# Fitting a Helical Binder to a Greasy Site with Charged Neighbors

How do you cover a broad patch of aromatic and aliphatic side chains while accommodating the charges scattered around it? That is the problem posed by our target, an aminotransferase-like plant mobile domain-containing protein from Arachis.

The target sequence: MILHDRIMPYLDSAGLLHVARLNDYWFKLDEPLISAFVERWRPETHTFHMPFGECTVTLQDVAYQFGLPVDGFPVSGCLSDFEQLMEGGKPAWQWFEELFGELPPEDCIDEFTVSYGWFQNRLRVMPNDATDSMVQVYARGYIMMLLSMMLFGDKSGARVHLRWLPYVADLDGLEKYSWGSATLSWLYRCLCRVANRNVKNLYVPPVFIGSSST

Our starting point, a 93-residue minibinder: EERRELFRFFSHLSFMILLFAPRKFLLSFPDADELKKAIRKRFPGFPDEVEELLELIDEFFEDDGDEDDPEGFIKIFRLLLELDAEEEDDDDD

Folding the sequences together gives this model.
């Protein structure tokens, strides 16, 4: 999806513009290096064990490097929060249609998710003569894709979840959330999840890892 | 392929954030001389590999740890972690 100049103000007010500009960043990730780095993660301390010492990623790093807000309300991707909002009276797909002006084809829907490909193609290019109301639709779509793929990916990596509807329904309200804290919590959860899978293959005593060189 | 399953848990931003931890670690040293001193002390048995690493570090600090050259610190960390792995291979139980 192209980052159009008319949606940038909505991203800026939400504190998401800088990460949106990173979306087409040049960098190709070095998977072997990242794997080696992740293997040095210590879940008990939330640090990487490196030669010469330990290091980690902090909220200040996230704020400074990625321009994400670190103050504000917590962000929850939890389905129980989404389901509680749905008990407030509006079916999720009716809400989707009100916000986006259409429903996806049936073959693009699975429970409360939409195919990323359909969603991206629907919102690929905003018309030059788009009304302000249409610009808001594209801004909502861009932010939903950003949250689903850039910030808070899932195991499939190919679907946009309707759990983000309550957030994009109120574009002006997005500025109150701590997207930086949520992103860091997500990173730590991913690192700890990977480390726990590796623990089954390697016994590590409860003693501090720094003594393992003996 | 197991590495690909490992990456399925991470968002795109998580990958980008992971790259800044090693960069921040290198920049925690006051200058290139302090970092090179630590490396020589840590790996005294690997003179050829250490000299290659020291050259990369000089290039990295000459470029002021430039945000636009991520390949420089990647090469530094590749070699550093390879040295770390080679030194610890005699700890086999």
């Amino acid at each position: 999806m192209i980052l159009h100049d008319r949606i940038m103000p909505y991203l800026d007010s939400a504190g998401l513009l800088h990460v949106a500009r990173l979306n087409d960043y040049w960098f190709k990730l070095d998977e072997p290096l990242i794997s080696a780095f992740v293997e040095r993660w210590r879940p008990e301390t939330h640090t990487f064990h490196m030669p010469f010492g330990e290091c980690t990623v902090t909220l200040q790093d996230v704020a400074y490097q990625f321009g994400l807000p670190v103050d504000g309300f917590p962000v929850s991707g939890c389905l129980s929060d989404f389901e509680q909002l749905m008990e407030g009276g509006k079916p999720a797909w009716q809400w989707f249609e009100e916000l986006f002006g259409e429903l996806p084809p049936e073959d693009c829907i699975d429970e409360f998710t939409v195919s990323y490909g359909w969603f991206q193609n629907r919102l690929r290019v905003m018309p030059n003569d788009a009304t302000d109301s249409m610009v808001q639709v594209y801004a909502r779509g861009y932010i939903m894709m950003l949250l689903s793929m850039m910030l808070f990916g899932d195991k499939s990596g190919a679907r946009v979840h309707l759990r983000w509807l309550p957030y994009v329904a109120d574009l002006d309200g997005l500025e109150k959330y701590s997207w930086g804290s949520a992103t860091l919590s997500w990173l730590y959860r991913c690192l700890c999840r990977v480390a726990n899978r590796n623990v089954k293959n390697l016994y590590v005593p409860p003693v501090f890892i720094g003594s393992s060189s003996t | 392929e197991e590495r690909r399953e490992l990456f399925r848990f991470f968002s795109h931003l998580s990958f980008m954030i992971l790259l800044f931890a090693p960069r921040k670690f290198l920049l925690s040293f006051p200058d290139a001389d302090e970092l090179k001193k630590a490396i020589r002390k840590r790996f005294p048995g690997f003179p050829d590999e250490v000299e290659e690493l020291l050259e990369l570090i000089d290039e990295f600090f000459e470029d002021d740890g430039d945000e636009d050259d991520p390949e420089g610190f990647i090469k530094i960390f590749r070699l550093l972690l390879e040295l770390d792995a080679e030194e610890e291979d005699d700890d086999d139980d």

Each step makes one replacement in the parent, the best binder so far. All structures and binding effects here are computed predictions, not experimental findings.

## 1. F25Y

We begin in binder helix 2, where F25Y replaces a ring resting on target Met50, Phe52 and Cys55. Predicted binding is on par with the parent, so Phe25 stays. Tyrosine keeps those partners and hydrogen-bonds to the Phe52 backbone, a gain perhaps offset by the cost of stripping water from its hydroxyl.

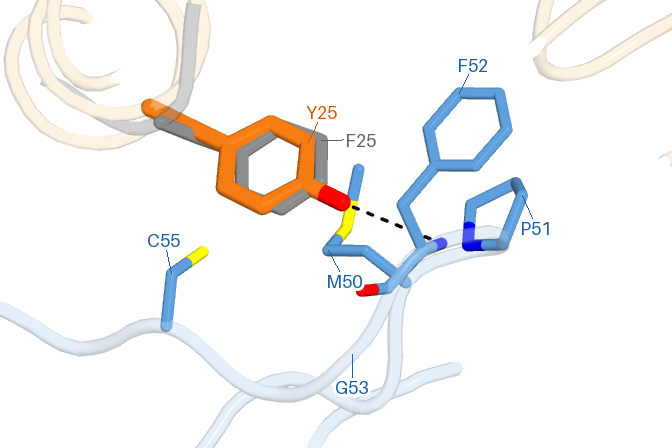
F25Y, with the old side chain gray, the new one orange, and target residues including Met50, Phe52 and Cys55 blue. Dashes in these pictures mark polar contacts in a single prediction; the description keeps to bonds found in a majority of the models.

## 2. K24L

Next door, K24L removes a lysine that forms a salt bridge with target Asp61. This variant is predicted to underperform the parent, and we keep Lys24. No reliable bound arrangement emerges, but a likely explanation is that leucine cannot pair with the carboxylate.

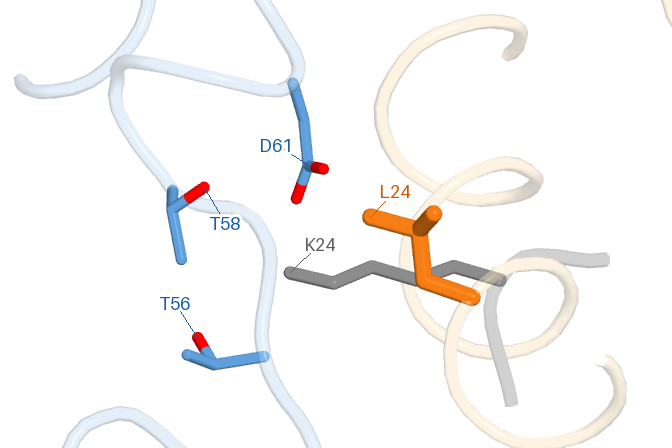
K24L beside target Thr56, Thr58 and Asp61.

## 3. L81M

In binder helix 5, Leu81 lies against target Ala36 and Arg40. L81M leaves an equally good binder in the prediction, and is set aside. Methionine keeps both contacts and reaches target Pro51, suggesting that a flexible chain fits without adding much.

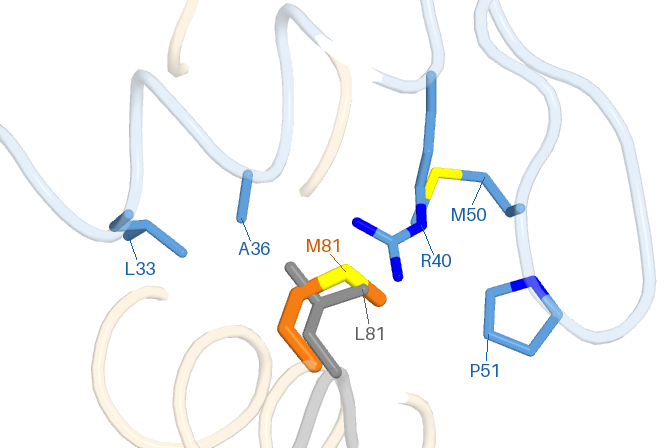
L81M near target Ala36, Arg40 and Pro51.

## 4. L18I

Back in helix 2, binder Leu18 meets target Ile34, Phe48 and Leu191. With L18I in place, the binder is expected to hold on as before, so leucine remains. Isoleucine touches target Ile34, Phe37 and Leu187, apparently trading one set of greasy contacts for another.

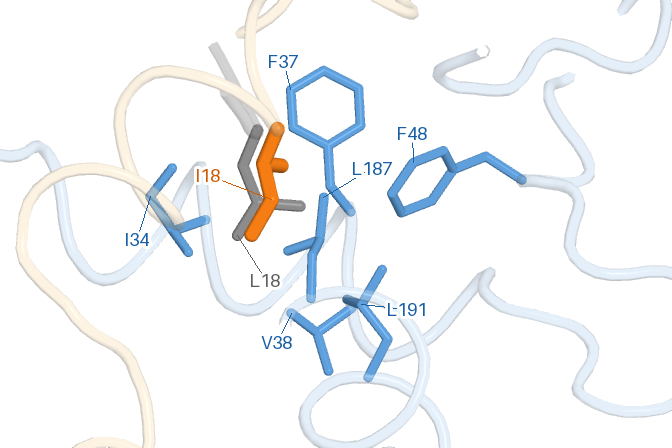
L18I among target Ile34, Phe37, Phe48, Leu187 and Leu191.

## 5. F7H

F7H changes a helix 1 ring that covers target Glu31 and Ile34. The modelled association is as strong as the parent's, and Phe7 stays. Histidine only grazes those residues and target Leu29, while binder Arg8 gains contact with target Lys155. Close packing here may be dispensable.

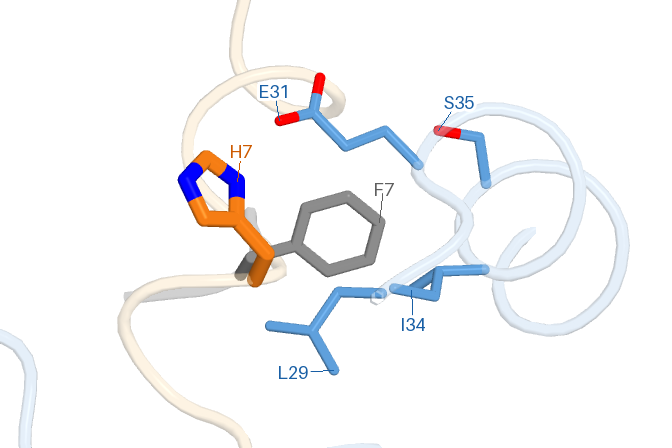
F7H with target Leu29, Glu31 and Ile34.

## 6. L80R

L80R puts a charge in helix 5, where leucine sits against target Pro51 and Phe52. Binding is predicted to be looser, and the parent stands. The variant has no trustworthy placement on the target, so we can only infer that arginine suits these nonpolar rings poorly.

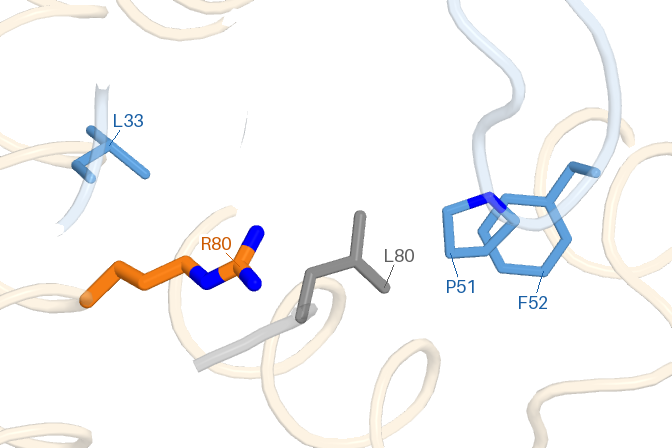
L80R laid onto the parent's pose, near target Leu33, Pro51 and Phe52.

## 7. D84S

One turn along, binder Asp84 makes a salt bridge with target Arg40 and touches target Pro51. The binder carrying D84S matches the parent in predicted binding and is not retained. Serine hydrogen-bonds to Arg40, which may compensate for the missing charge pair.

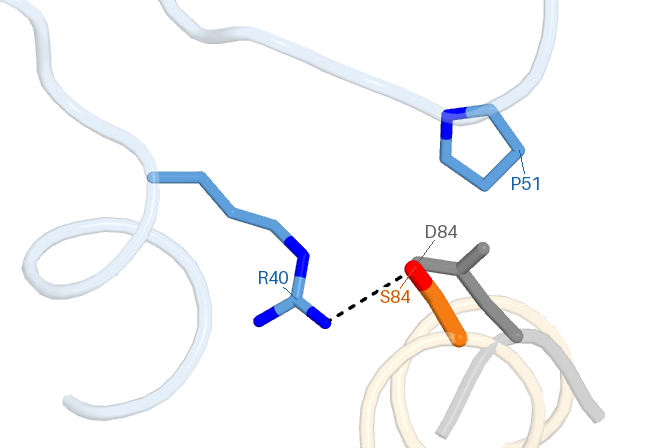
D84S beside target Arg40 and Pro51.

## 8. S11T

Binder Ser11, in the loop before helix 2, hydrogen-bonds to the backbones of target Met150 and Leu151. S11T leaves computed affinity about level, so serine stays. Threonine keeps only the Met150 bond, while binder His12 gains one to the backbone of target Phe27. Gains and losses may cancel.

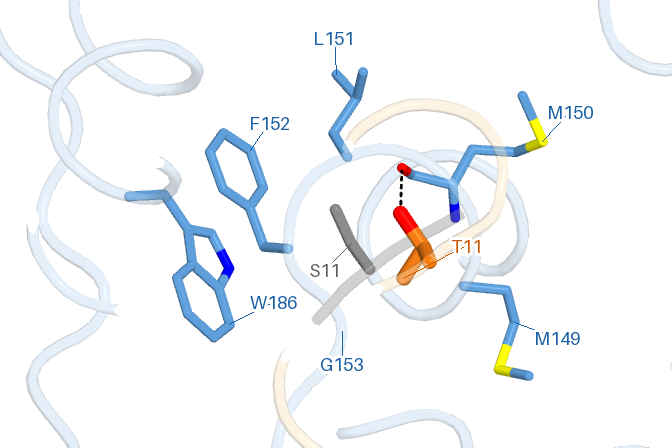
S11T alongside target Met150, Leu151 and Phe152.

## 9. R8K

In helix 1, binder Arg8 just brushes target Asp154 and Lys155. After R8K, the binder is predicted to bind as before, and the parent is unchanged. Lysine settles against Lys155, but contact between like charges probably offers little.

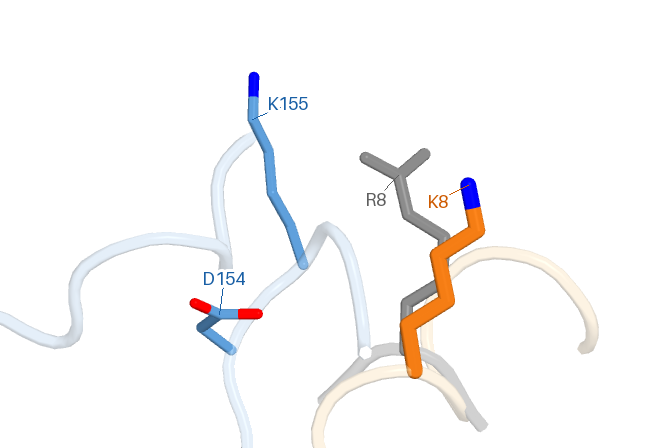
R8K near target Asp154 and Lys155.

## 10. P22I

P22I replaces a helix 2 proline that touches target Phe37. The predicted grip is far stronger than the parent's, and this variant becomes our new parent.

Isoleucine keeps Phe37 and adds target Leu33. It plausibly covers this hydrophobic patch better, and it restores the backbone NH that proline lacks, which may steady the helix. Farther away, the backbone of binder Phe9 gains a hydrogen bond to target Trp186, so some benefit could come from the whole binder reseating.

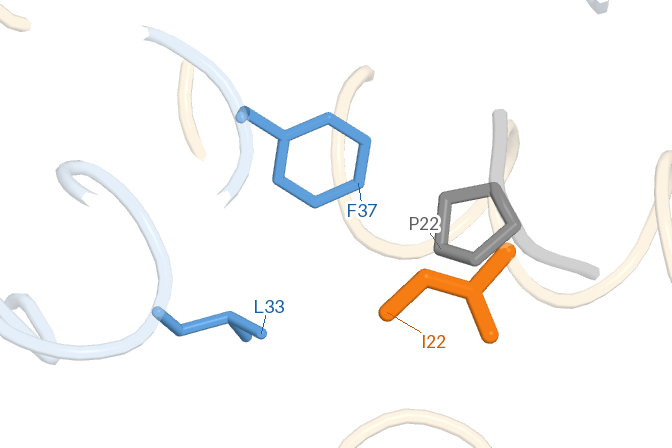
P22I against target Leu33 and Phe37.

## 11. F9E

Binder Phe9, in helix 1, now lies along target Asp154, Lys155 and Trp186. F9E gives computed binding on par with the parent, and we retain phenylalanine. Glutamate keeps the backbone bond to Trp186 but exchanges packing on that ring for salt bridges with target Arg189 and Arg193, seemingly an even trade.

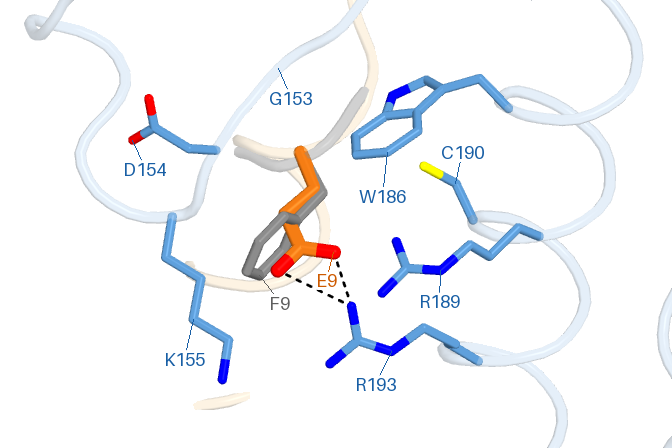
F9E with target Trp186, Arg189 and Arg193.

## 12. F25Y

F25Y returns, now in a binder containing Ile22, with the old ring still on target Met50, Phe52 and Cys55. This variant is predicted to outperform the parent and takes its place.

Tyrosine rests on Met50 and Cys55 and hydrogen-bonds to the backbone of target Pro51, whereas in step 1 that bond went to Phe52. Ile22 may position the helix so that the hydroxyl finds better geometry. Notice that a replacement's value can depend on its neighbors.

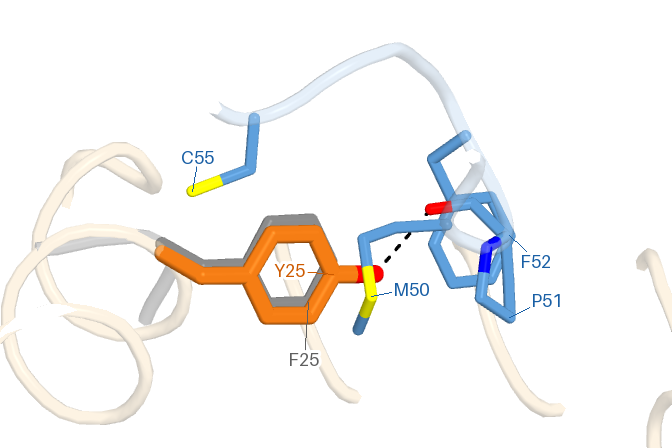
F25Y among target Met50, Pro51, Phe52 and Cys55.

## 13. L81F

Binder Leu81 now contacts target Arg40, Met50 and Pro51. L81F leaves a far weaker binder in the prediction, and is dropped. The ring reaches target Leu33 and Ala36 and loses Pro51. Since methionine is tolerated in the earlier parent, rigid bulk may be the trouble, though the contacts alone do not explain so large a loss.

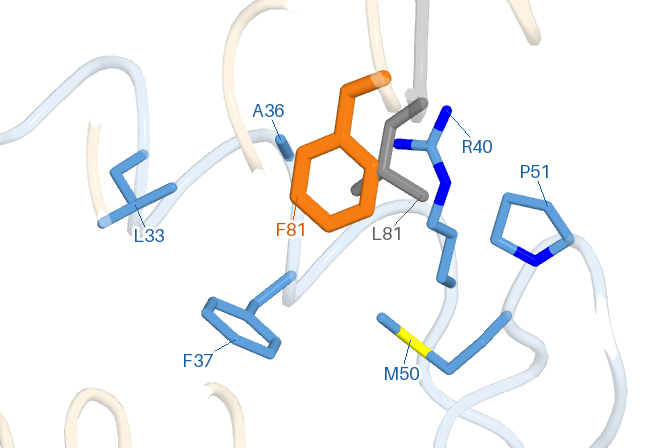
L81F amid target Leu33, Ala36, Arg40 and Met50.

## 14. R8G

R8G removes the helix 1 side chain that now leans on target Lys155. Without it, the binder is expected to bind as before, and Arg8 stays. Glycine scarcely reaches the target, so this result, like that for lysine, suggests that the side chain contributes little.

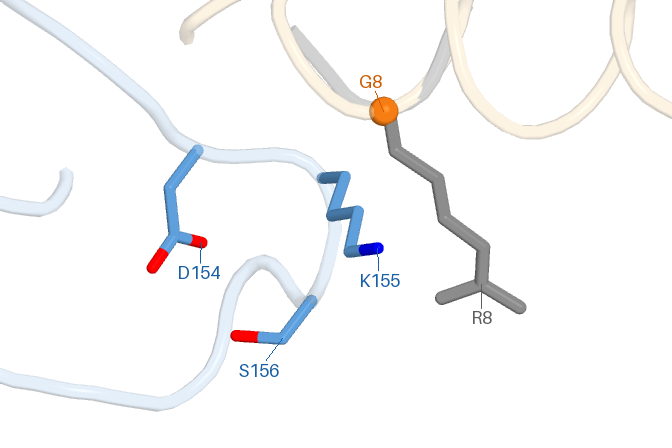
R8G near target Asp154, Lys155 and Ser156.

## 15. E5Q

E5Q neutralizes a helix 1 glutamate that only skims target Lys155. The computed association is as strong as in the parent, which we keep. Glutamine makes no lasting contact, so this position is probably too peripheral to matter.

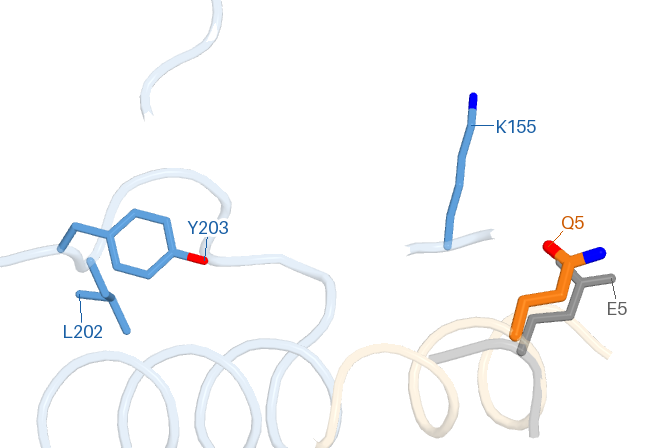
E5Q with target Lys155, Leu202 and Tyr203.

## 16. F15N

In helix 2, binder Phe15 nestles among target Phe27, Asp30, Leu33 and Ile34. F15N is predicted to loosen binding, so phenylalanine stays. Asparagine touches target Trp26 and Lys28 and hydrogen-bonds to the backbone of target Leu29, while binder Ile22 loses Leu33. The new polar contacts probably cannot repay the lost hydrophobic burial.

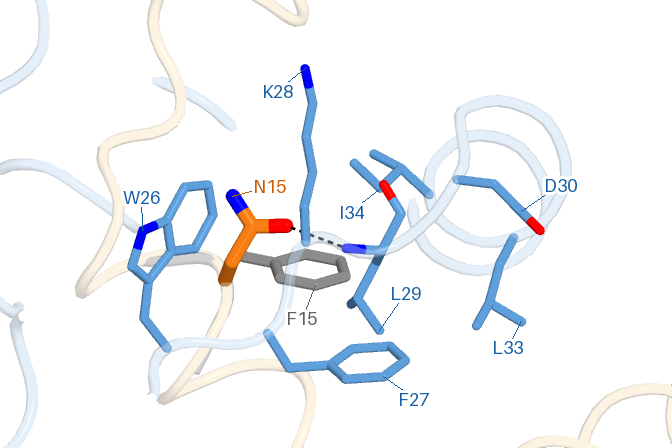
F15N beside target Trp26 through Asp30, Leu33 and Ile34.

## 17. F7Y

Binder Phe7 now spans target Glu31, Ile34, Ser35 and Val194. The binder carrying F7Y matches the parent in modelled binding and is not carried forward. Tyrosine keeps all but Ser35. Together with histidine, it suggests a position tolerant of different rings.

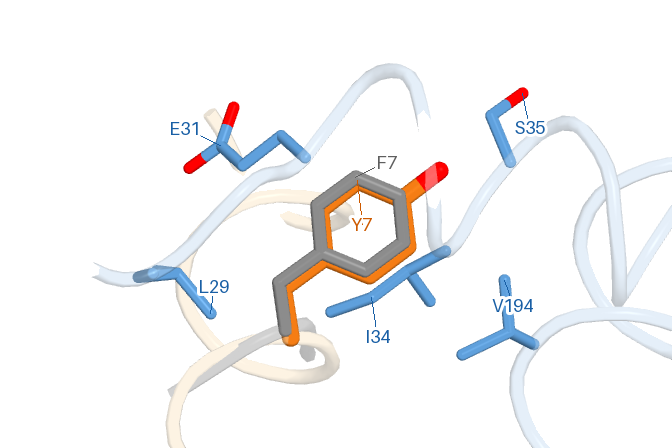
F7Y near target Glu31, Ile34, Ser35 and Val194.

## 18. F9Y

F9Y adds a hydroxyl to the binder ring lying on target Asp154, Lys155 and Trp186. It leaves an equally good binder by prediction, and the parent stands. Those contacts and the backbone bond to Trp186 persist, and the hydroxyl apparently finds nothing useful to do.

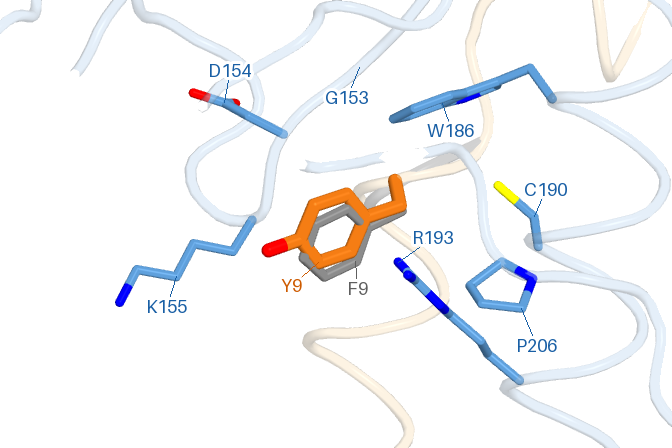
F9Y alongside target Asp154, Lys155 and Trp186.

## What this target wants

The best design carries P22I and F25Y, and is predicted to bind far better than the start, with a confidently modelled interface.

Its sequence: EERRELFRFFSHLSFMILLFAIRKYLLSFPDADELKKAIRKRFPGFPDEVEELLELIDEFFEDDGDEDDPEGFIKIFRLLLELDAEEEDDDDD

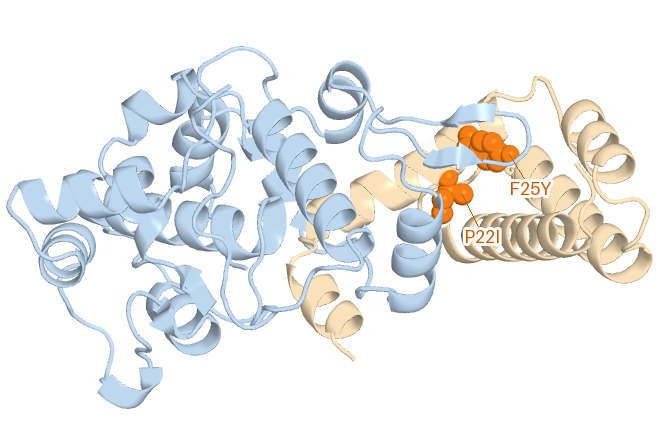
The whole complex, with the target pale blue, the binder pale orange, and the side chains introduced by P22I and F25Y as orange spheres.

The predictions favor a hydrophobic face on binder helix 2: phenylalanine at position 15, isoleucine at 22 against target Leu33 and Phe37, and either leucine or isoleucine at 18. Binder Phe10, Leu13 and Ile17 extend this surface, though no step tests them. Beside it, the favored polar partners are binder Lys24 for target Asp61 and, once Ile22 is present, binder Tyr25 for the backbone of target Pro51.

On helix 5, the predictions favor moderately sized nonpolar side chains at 80 and 81. Binder positions 5, 7, 8, 9, 11 and 84 tolerate the replacements tried. What the predictions advise against is a small polar residue at 15, losing the charge at 24, adding one at 80, and a rigid aromatic ring at 81.